Researcher: The binder covers a helical patch where valine, leucine and proline side chains lie among glutamines and charged residues. The target is a GNAT family acetyltransferase from Pseudomonadota, possibly one domain of it: MEQGRHLAFSRSPQYARIMSQTSSSSPSLRIETLSGEALVPVLPALARLRLSVFRTWPYLYDGDQAYEQRYLQTYVRSPGAGVVLAWDGARAVGASTCLPMVEEEENVSEPFRKRGWDPARFFYFGESVLLPEYRGCGVGVAFFREREAHAKRVSNCDYATFCSVKRPENHPSRPADWVPLHEFWTRRGFTPFPSLTCRMSWKDVGEAEETEKELTFWIKSLSGAPLPEESKG

The starting design is an 80-residue minibinder: MTVEEKFIEVLLEIYGYLQERFPEVAEYFVEFLRFIFREGVDDESVREAYEVYEEVKGMMSEESRAFVLRHLKRLEEVMQ

Here is the predicted structure of the unmutated complex.
């Protein structure tokens, strides 16, 4: 039997150093996509996993289990939704969500409508989370591959899209060795749309109140359709 | 939140608690959760949740029974 293979996402010496500081083992993980009622048994573990990862840069989310579980109920009820899970044995170590944009909250689709773009053409990729000791094993690539496959299987959407939180370069909580994922997303075929933004509110770790965050979108053609043109101001 | 969303939230807290402590008991609650996701919540749902508890209460510790009962009381409040 062949031993498991290591896949590392090394874009810079800093990224390589972060990966080398995690566990030396690179487990062979089971990847599966779940939808509908099949998600119900994993919702508590999925919520815990998301909270643990989202507390770190760049999200710094000081959230709670109950809110995460409410948000995740959307994925059980949404006909086009899928959740890609990475398993190490019985342990969920990573997860990545997706659903048609028309099935997500309106704050995600509103910027698209304002530009005259039809939200029904977009499949929304939610956040990907992966425990730090499992990074650099090709799971991030697998998450994009599996969500794109899901989107094509359950919809006729022309595009996949996700948004990422915008944080200042000099943010006091930014890790000194953090490497942005922009190059990774570009290699996955996504194009940034810097003026296409939405807003979400959460409480940062260490703060007393929720604050509004700005997130910017990235878009990829699934169907081969040309990307929408950015508006000119 | 809708009444149904609040009801499911409480059941998920019960299920997550039991999954780590008494996985065989948690299976009864996850099957009830699937039923609720499929059929929704109605005037029988609180009684049905208590029936699930009654079937499995002997399979868990006194501490865990107390936890579950506190949460079942919250279901009554959700439905009021």
């Amino acid at each position: 039997m062949e031993q498991g293979r290591h896949l590392a996402f090394s874009r810079s010496p800093q990224y390589a150093r972060i990966m080398s500081q995690t566990s030396s083992s690179s487990p062979s993980l089971r990847i599966e996509t779940l939808s509908g009622e099949a998600l119900v048994p994993v919702l508590p573990a999925l919520a815990r996993l998301r909270l643990s990862v989202f507390r770190t840069w760049p999200y710094l989310y000081d959230g709670d289990q109950a809110y995460e579980q409410r948000y995740l109920q959307t994925y059980v009820r949404s006909p086009g939704a899928g959740v890609v899970l990475a398993w190490d044995g019985a342990r969920a170590v990573g997860a990545s969500t997706c659903l048609p944009m028309v099935e997500e909250e309106e704050n995600v689709s509103e910027p698209f409508r304002k530009r005259g773009w039809d939200p029904a053409r977009f499949f929304y990729f939610g956040e990907s989370v992966l425990l730090p000791e499992y990074r650099g094993c090709g799971v991030g690539v697998a998450f994009f591959r599996e969500r794109e496959a899901h989107a094509k299987r359950v919809s006729n959407c022309d595009y996949a899209t996700f948004c990422s939180v915008k944080r200042p370069e000099n943010h006091p909580s930014r890790p000194a060795d953090w490497v942005p994922l922009h190059e990774f997303w570009t290699r996955r075929g996504f194009t940034p749309f810097p003026s296409l933004t939405c807003r979400m509110s959460w409480k940062d770790v260490g703060e007393a109140e929720e604050t509004e965050k700005e997130l910017t979108f990235w878009i990829k053609s699934l169907s081969g359709a040309p990307l929408p043109e950015e508006s000119k101001g | 939140m809708t009444v149904e969303e609040k009801f499911i939230e409480v059941l998920l807290e019960i299920y997550g608690y039991l999954q780590e402590r008494f996985p065989e008991v948690a299976e009864y609650f996850v099957e009830f959760l699937r039923f609720i996701f499929r059929e929704g919540v109605d005037d029988e749902s609180v009684r049905e949740a208590y029936e699930v508890y009654e079937e499995v209460k002997g399979m868990m510790s006194e501490e865990s029974r107390a936890f579950v009962l506190r949460h079942l009381k919250r279901l009554e409040e959700v439905m009021q």

Modeller: The binder meets that patch with its first two helices. Every structure and every verdict on binding here is computed, not measured. Each trial is compared with the parent sequence, the best design up to that point.

Researcher: What does E9N do? Glu9, in the binder's first helix, forms a salt bridge with target Arg70.

Modeller: It gives a large predicted gain and enters the parent sequence. Asn9 hydrogen-bonds to the target's Gln73 and Ala66 backbone, while binder Glu5 takes over the bridge to Arg70. The short amide probably suits these partners better.

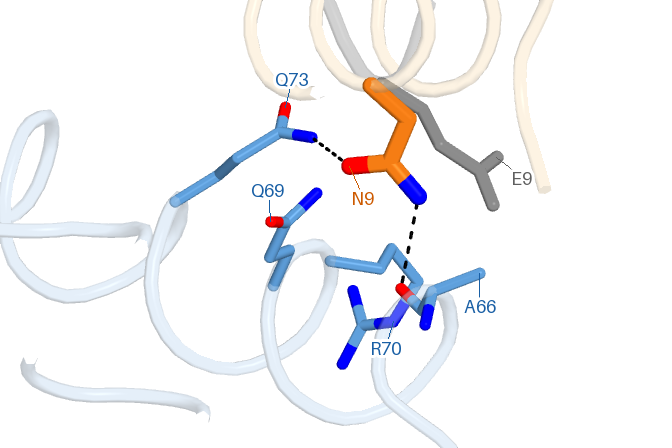
E9N with target Ala66, Gln69, Arg70 and Gln73, showing the old side chain in gray, the new in orange and target residues in blue. These views use one predicted model apiece and draw its polar contacts as dashes; a bond that most other predictions lack is treated as absent in the text.

Researcher: And F37N? Phe37, in the second helix, rests against target Val40, Leu43, Gln73, Val76 and Arg77.

Modeller: The predicted effect is strongly negative, and the binder has no reliable placement. A small polar group presumably cannot cover this largely nonpolar patch as the ring does.

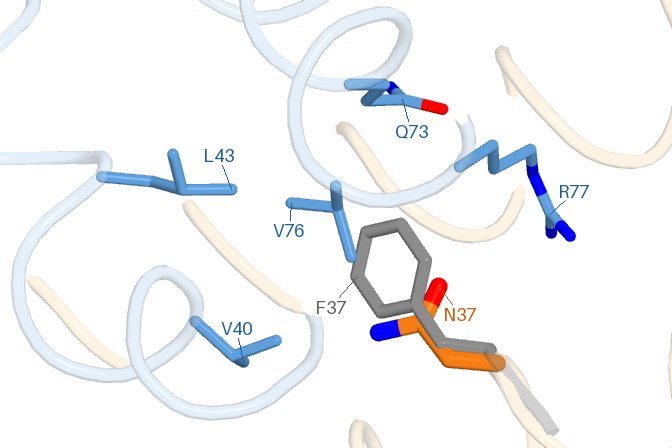
F37N overlaid on the earlier pose, with target Val40, Leu43 and Val76.

Researcher: What about G16V with I36E? Gly16 grazes target Pro44, and Ile36 makes no lasting target contact.

Modeller: Together they bring a large predicted loss. Val16 sits against Pro44 and binder Arg34 reaches target Glu37, but Phe37 loses its backbone hydrogen bond to target Arg77. A charge at position 36 might disturb the binder's fold, though neither substitution is isolated.

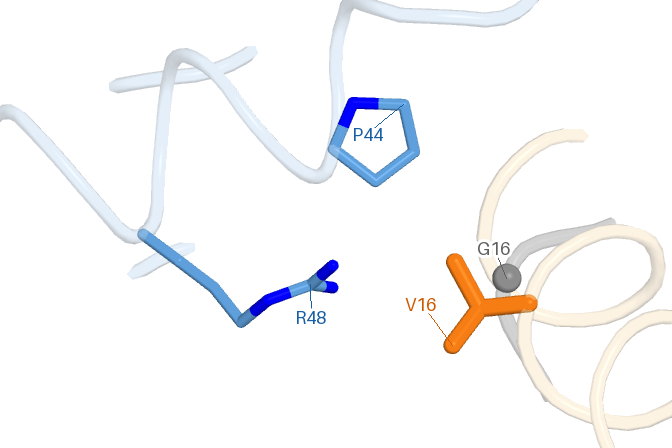
G16V beside target Pro44 and Arg48.

Researcher: N9F replaces the asparagine bonded to target Ala66 and Gln73. How does it fare?

Modeller: It is expected to hurt. Phe9 lies against target Gln65, Ala66 and Gln69, which apparently does not repay the lost hydrogen bonds.

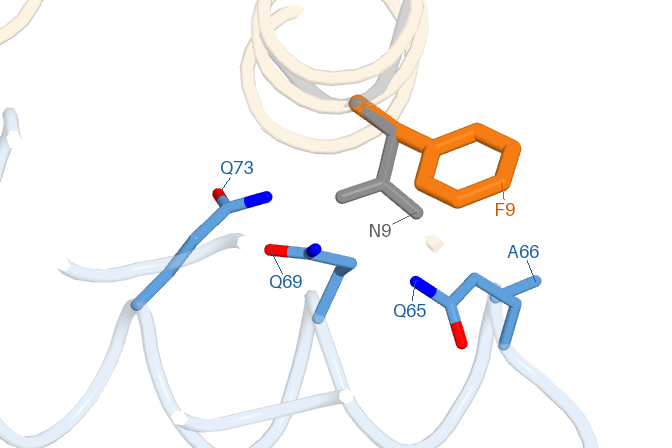
N9F near target Gln65, Ala66 and Gln69, with the old binder overlaid on the new pose.

Researcher: What of L33A with F37L? Leu33 touches target Val40, part of the patch under Phe37.

Modeller: The predicted loss is large, with no dependable binding geometry. Shrinking both side chains may leave Val40 poorly covered, but their shares cannot be separated.

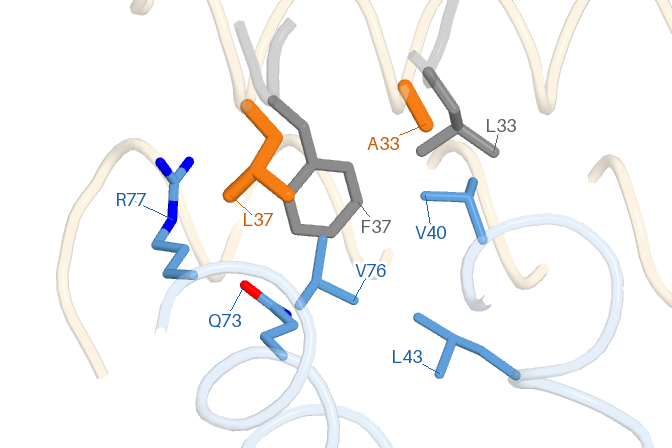
L33A and F37L overlaid on the earlier pose, with target Val40, Leu43 and Val76.

Researcher: And E4P with L12H? Glu4 pairs with target Arg77, while Leu12 touches target Leu43, Pro44 and Gln69.

Modeller: These are expected to hurt badly, and no convincing complex emerges. Proline removes a charge and may strain the helix, while histidine brings polarity to a greasy contact. Either could be responsible.

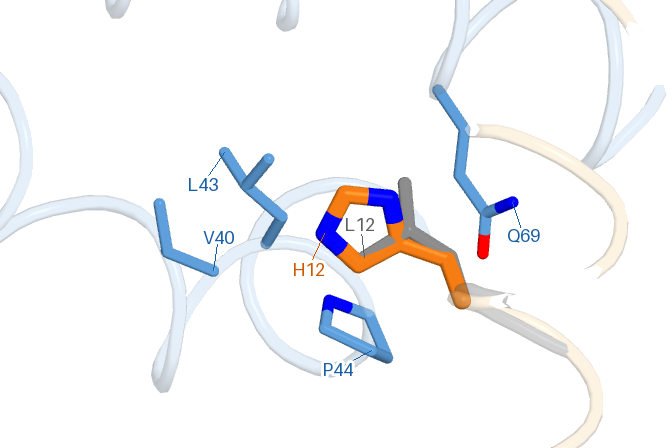
L12H overlaid on the earlier pose, with target Leu43, Pro44 and Gln69.

Researcher: S61D changes a binder loop serine with no stable target contact. What happens?

Modeller: Predicted binding is essentially unchanged, so Ser61 stays. The binder shifts on the target, but Asp61 finds no steady partner either.

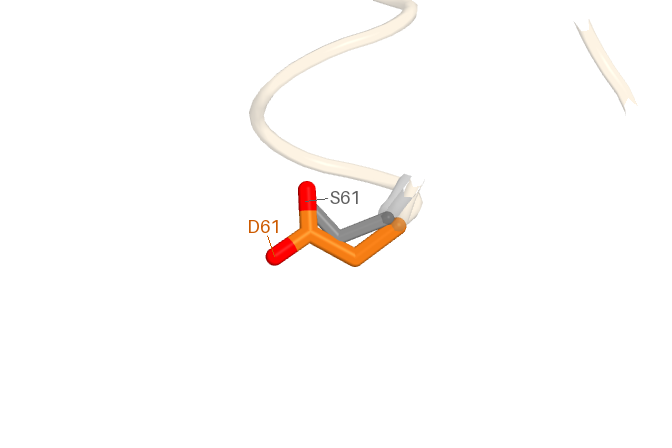
S61D with the old binder overlaid on the new pose and no target residue nearby.

Researcher: How about I8S with F37I? Ile8 leans on target Gln73, which Phe37 also covers.

Modeller: The predicted effect is sharply negative, leaving the binder's position uncertain. Serine offers less packing surface, and isoleucine lacks the ring's reach, so both may contribute.

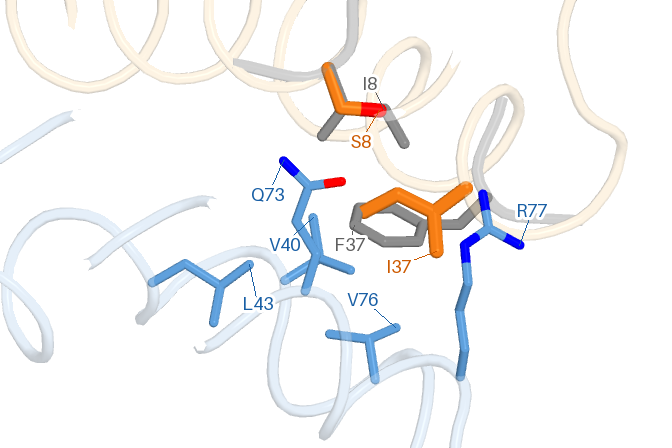
I8S and F37I overlaid on the earlier pose, with target Val40, Gln73 and Val76.

Researcher: What does Y15I do? Tyr15, in the first helix, touches target Pro41 and Pro44 and hydrogen-bonds to the Pro41 backbone.

Modeller: It is expected to help, and joins the parent sequence. Ile15 only brushes Pro44. Binder Arg34 now touches target Glu37 and bonds to its backbone, while Val30 leaves target Val40 and Phe37 loses its backbone bond to target Arg77. These mixed changes do not clearly explain the gain.

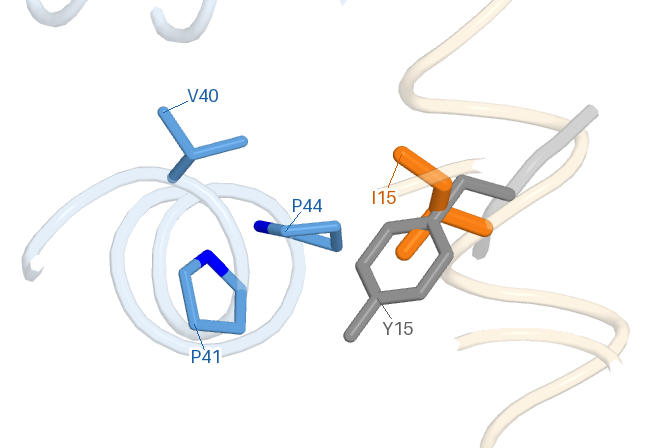
Y15I beside target Val40, Pro41 and Pro44.

Researcher: And L12W, at the leucine against target Leu43, Pro44 and Gln69?

Modeller: That is a large predicted loss. Trp12 keeps those partners, adds target Gln73 and Val76, and hydrogen-bonds to the target's Val40 backbone. The contacts alone do not explain the loss; perhaps the ring is too bulky to sit comfortably.

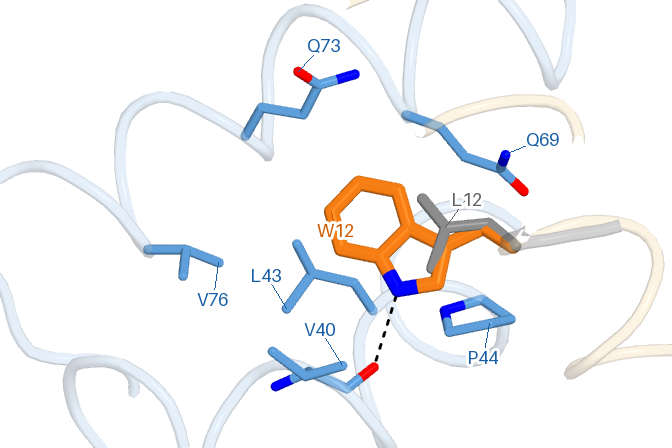
L12W among target Val40, Leu43, Pro44, Gln69, Gln73 and Val76.

Researcher: Binder Gln19 hydrogen-bonds to the backbone of target Pro41. What follows from Q19V?

Modeller: It is expected to hurt considerably. Val19 makes no persistent contact, and binder Glu5 stops packing against target Gln73. Valine's short, nonpolar side chain cannot supply the hydrogen bond, which is the likely cost.

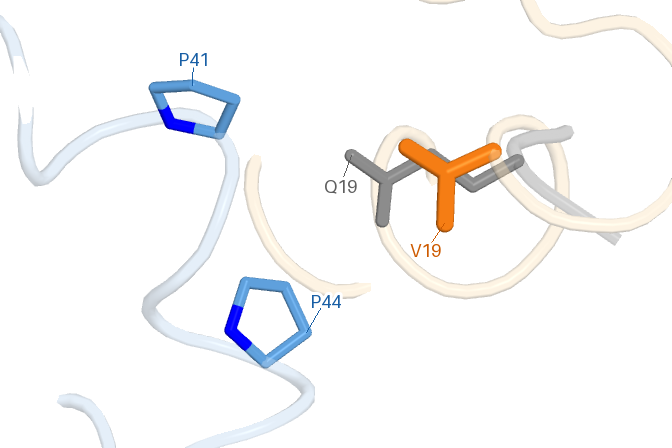
Q19V near target Pro41 and Pro44.

Researcher: What about E5N with V30R? Glu5 bridges to target Arg70 and contacts target Gln73, while Val30 touches target Pro41.

Modeller: The pair gives a large predicted loss, without a trustworthy pose. Losing the salt bridge could matter, as could placing a long, charged side chain against proline.

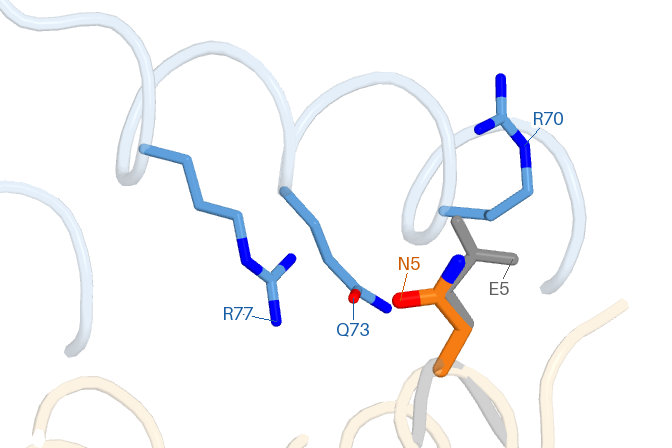
E5N overlaid on the earlier pose, with target Arg70, Gln73 and Arg77.

Researcher: And G16E, at the glycine that skims target Pro44?

Modeller: The predicted effect is about neutral, so Gly16 stays. Glu16 touches Pro44 and forms a salt bridge with target Arg48, and binder Met1 reaches target Tyr67. However, binder Glu20 loses its own bridge to Arg48, so one pairing seems merely to replace another.

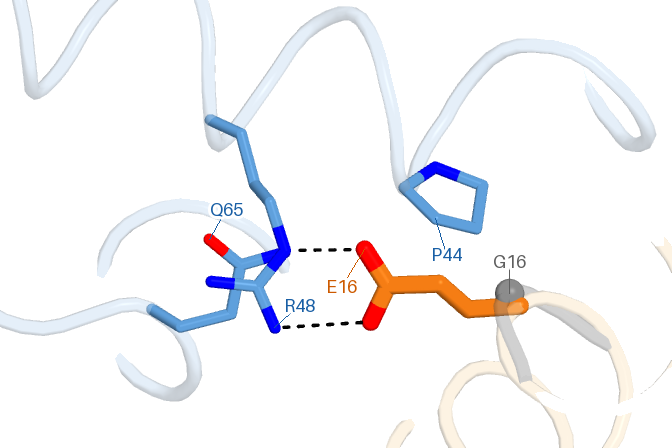
G16E with target Pro44, Arg48 and Gln65.

Researcher: How does V30L with F37V fare? Val30 meets target Pro41, and Phe37 now covers target Val40, Gln73, Val76 and Arg77.

Modeller: The predicted loss is large, and the binder cannot be placed with confidence. Removing the ring is the likelier cause, given the other variants there, but Leu30 may contribute.

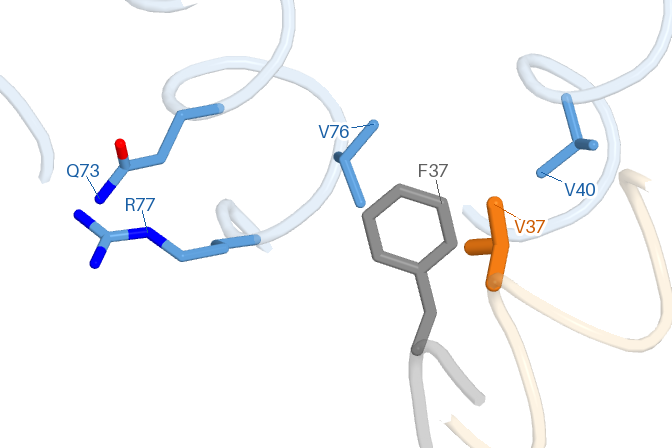
F37V with target Val40, Gln73, Val76 and Arg77.

Researcher: What of R34F? Arg34, in the second helix, touches target Glu37 and Val40 and bonds to the Glu37 backbone.

Modeller: Its predicted effect is strongly negative, with no well-defined complex. A nonpolar ring probably suits this acidic neighbour less than a flexible, positive side chain does.

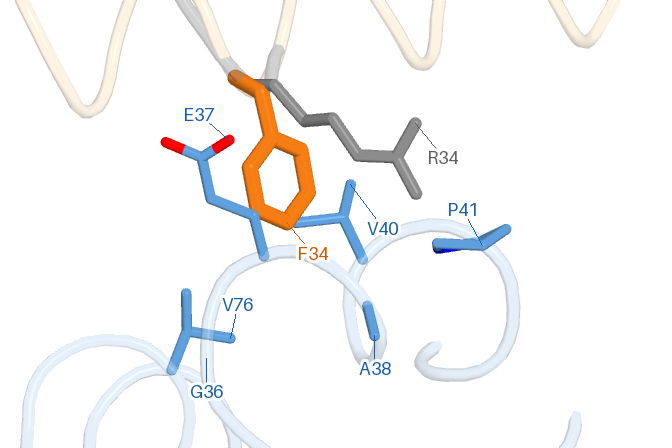
R34F overlaid on the earlier pose, with target Glu37, Val40 and Pro41.

Researcher: And I8Q, at the isoleucine resting on target Gln73?

Modeller: A large loss is predicted. Gln8 hydrogen-bonds to target Gln69 and Gln73, and the binder shifts. Phe37 gains contact with target Leu43, but binder Glu5 and Asn9 lose their bonds to Gln73. The new amide appears to compete with its own neighbours.

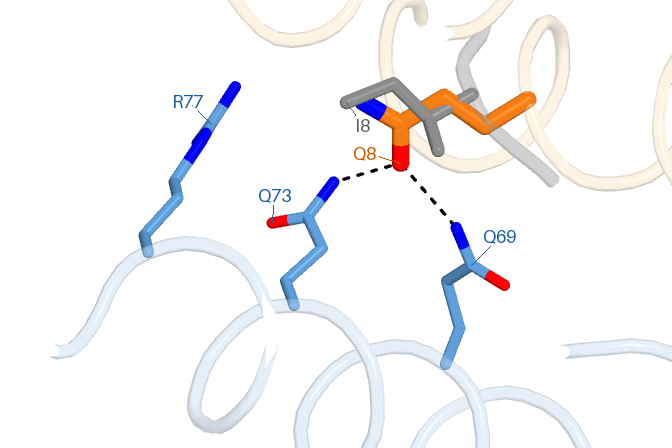
I8Q beside target Gln69, Gln73 and Arg77.

Researcher: What about L33T with R34K? Both old residues touch target Val40, and Arg34 also engages target Glu37.

Modeller: They give a predicted gain and are carried forward. Thr33 and Lys34 keep those partners. The hydrogen bond to the Glu37 backbone goes, while binder Phe37 regains its backbone bond to target Arg77. The second helix may seat better, though neither substitution can take the credit alone.

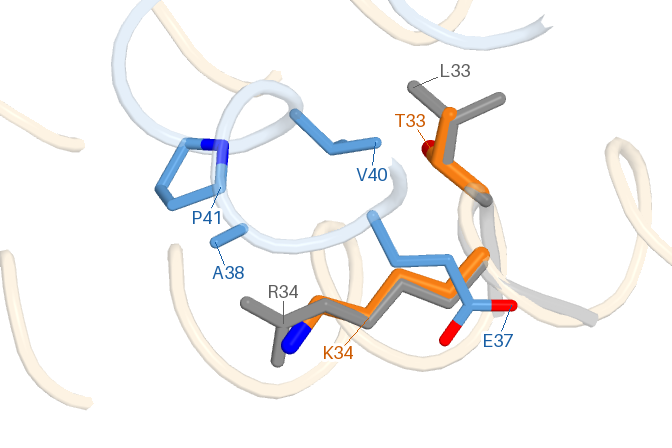
L33T and R34K with target Glu37, Ala38, Val40 and Pro41.

Researcher: Which design is best overall?

Modeller: The one carrying E9N, Y15I, L33T and R34K, with a confidently modelled interface and a large predicted gain over the start. Its sequence is: MTVEEKFINVLLEIIGYLQERFPEVAEYFVEFTKFIFREGVDDESVREAYEVYEEVKGMMSEESRAFVLRHLKRLEEVMQ

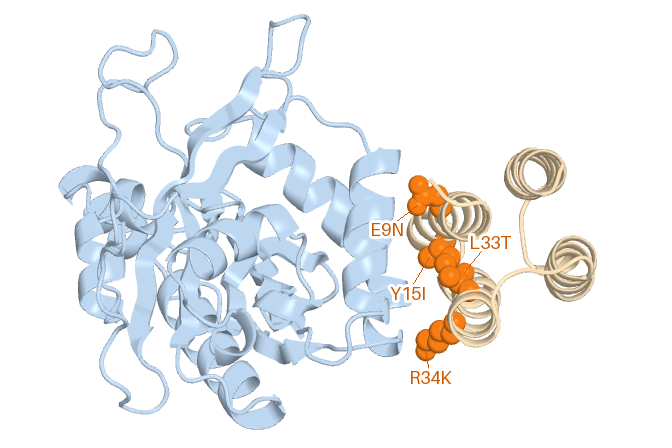
The final complex, with the target pale blue, the binder pale orange and side chains that differ from the start as orange spheres.

Researcher: What does this target want from a binder?

Modeller: The predictions favor a nonpolar centre of the proper shape: binder Phe37 over target Val40 and Val76, Leu12 against target Leu43 and Pro44, and Ile8 on target Gln73. Around it, they favor amides at binder positions 9 and 19 that bond to the target backbone, isoleucine over tyrosine at 15, and a flexible positive residue at 34, best as lysine alongside Thr33. Binder Glu4, Glu20 and Arg38 pair with target Arg77, Arg48 and Glu37, though no trial isolates their value.

On the binder, the predictions argue against removing the ring at 37, putting tryptophan at 12, making 8 polar, or making 9, 19 or 34 nonpolar. Extra contacts are not expected to help when they displace hydrogen bonds or salt bridges already in place.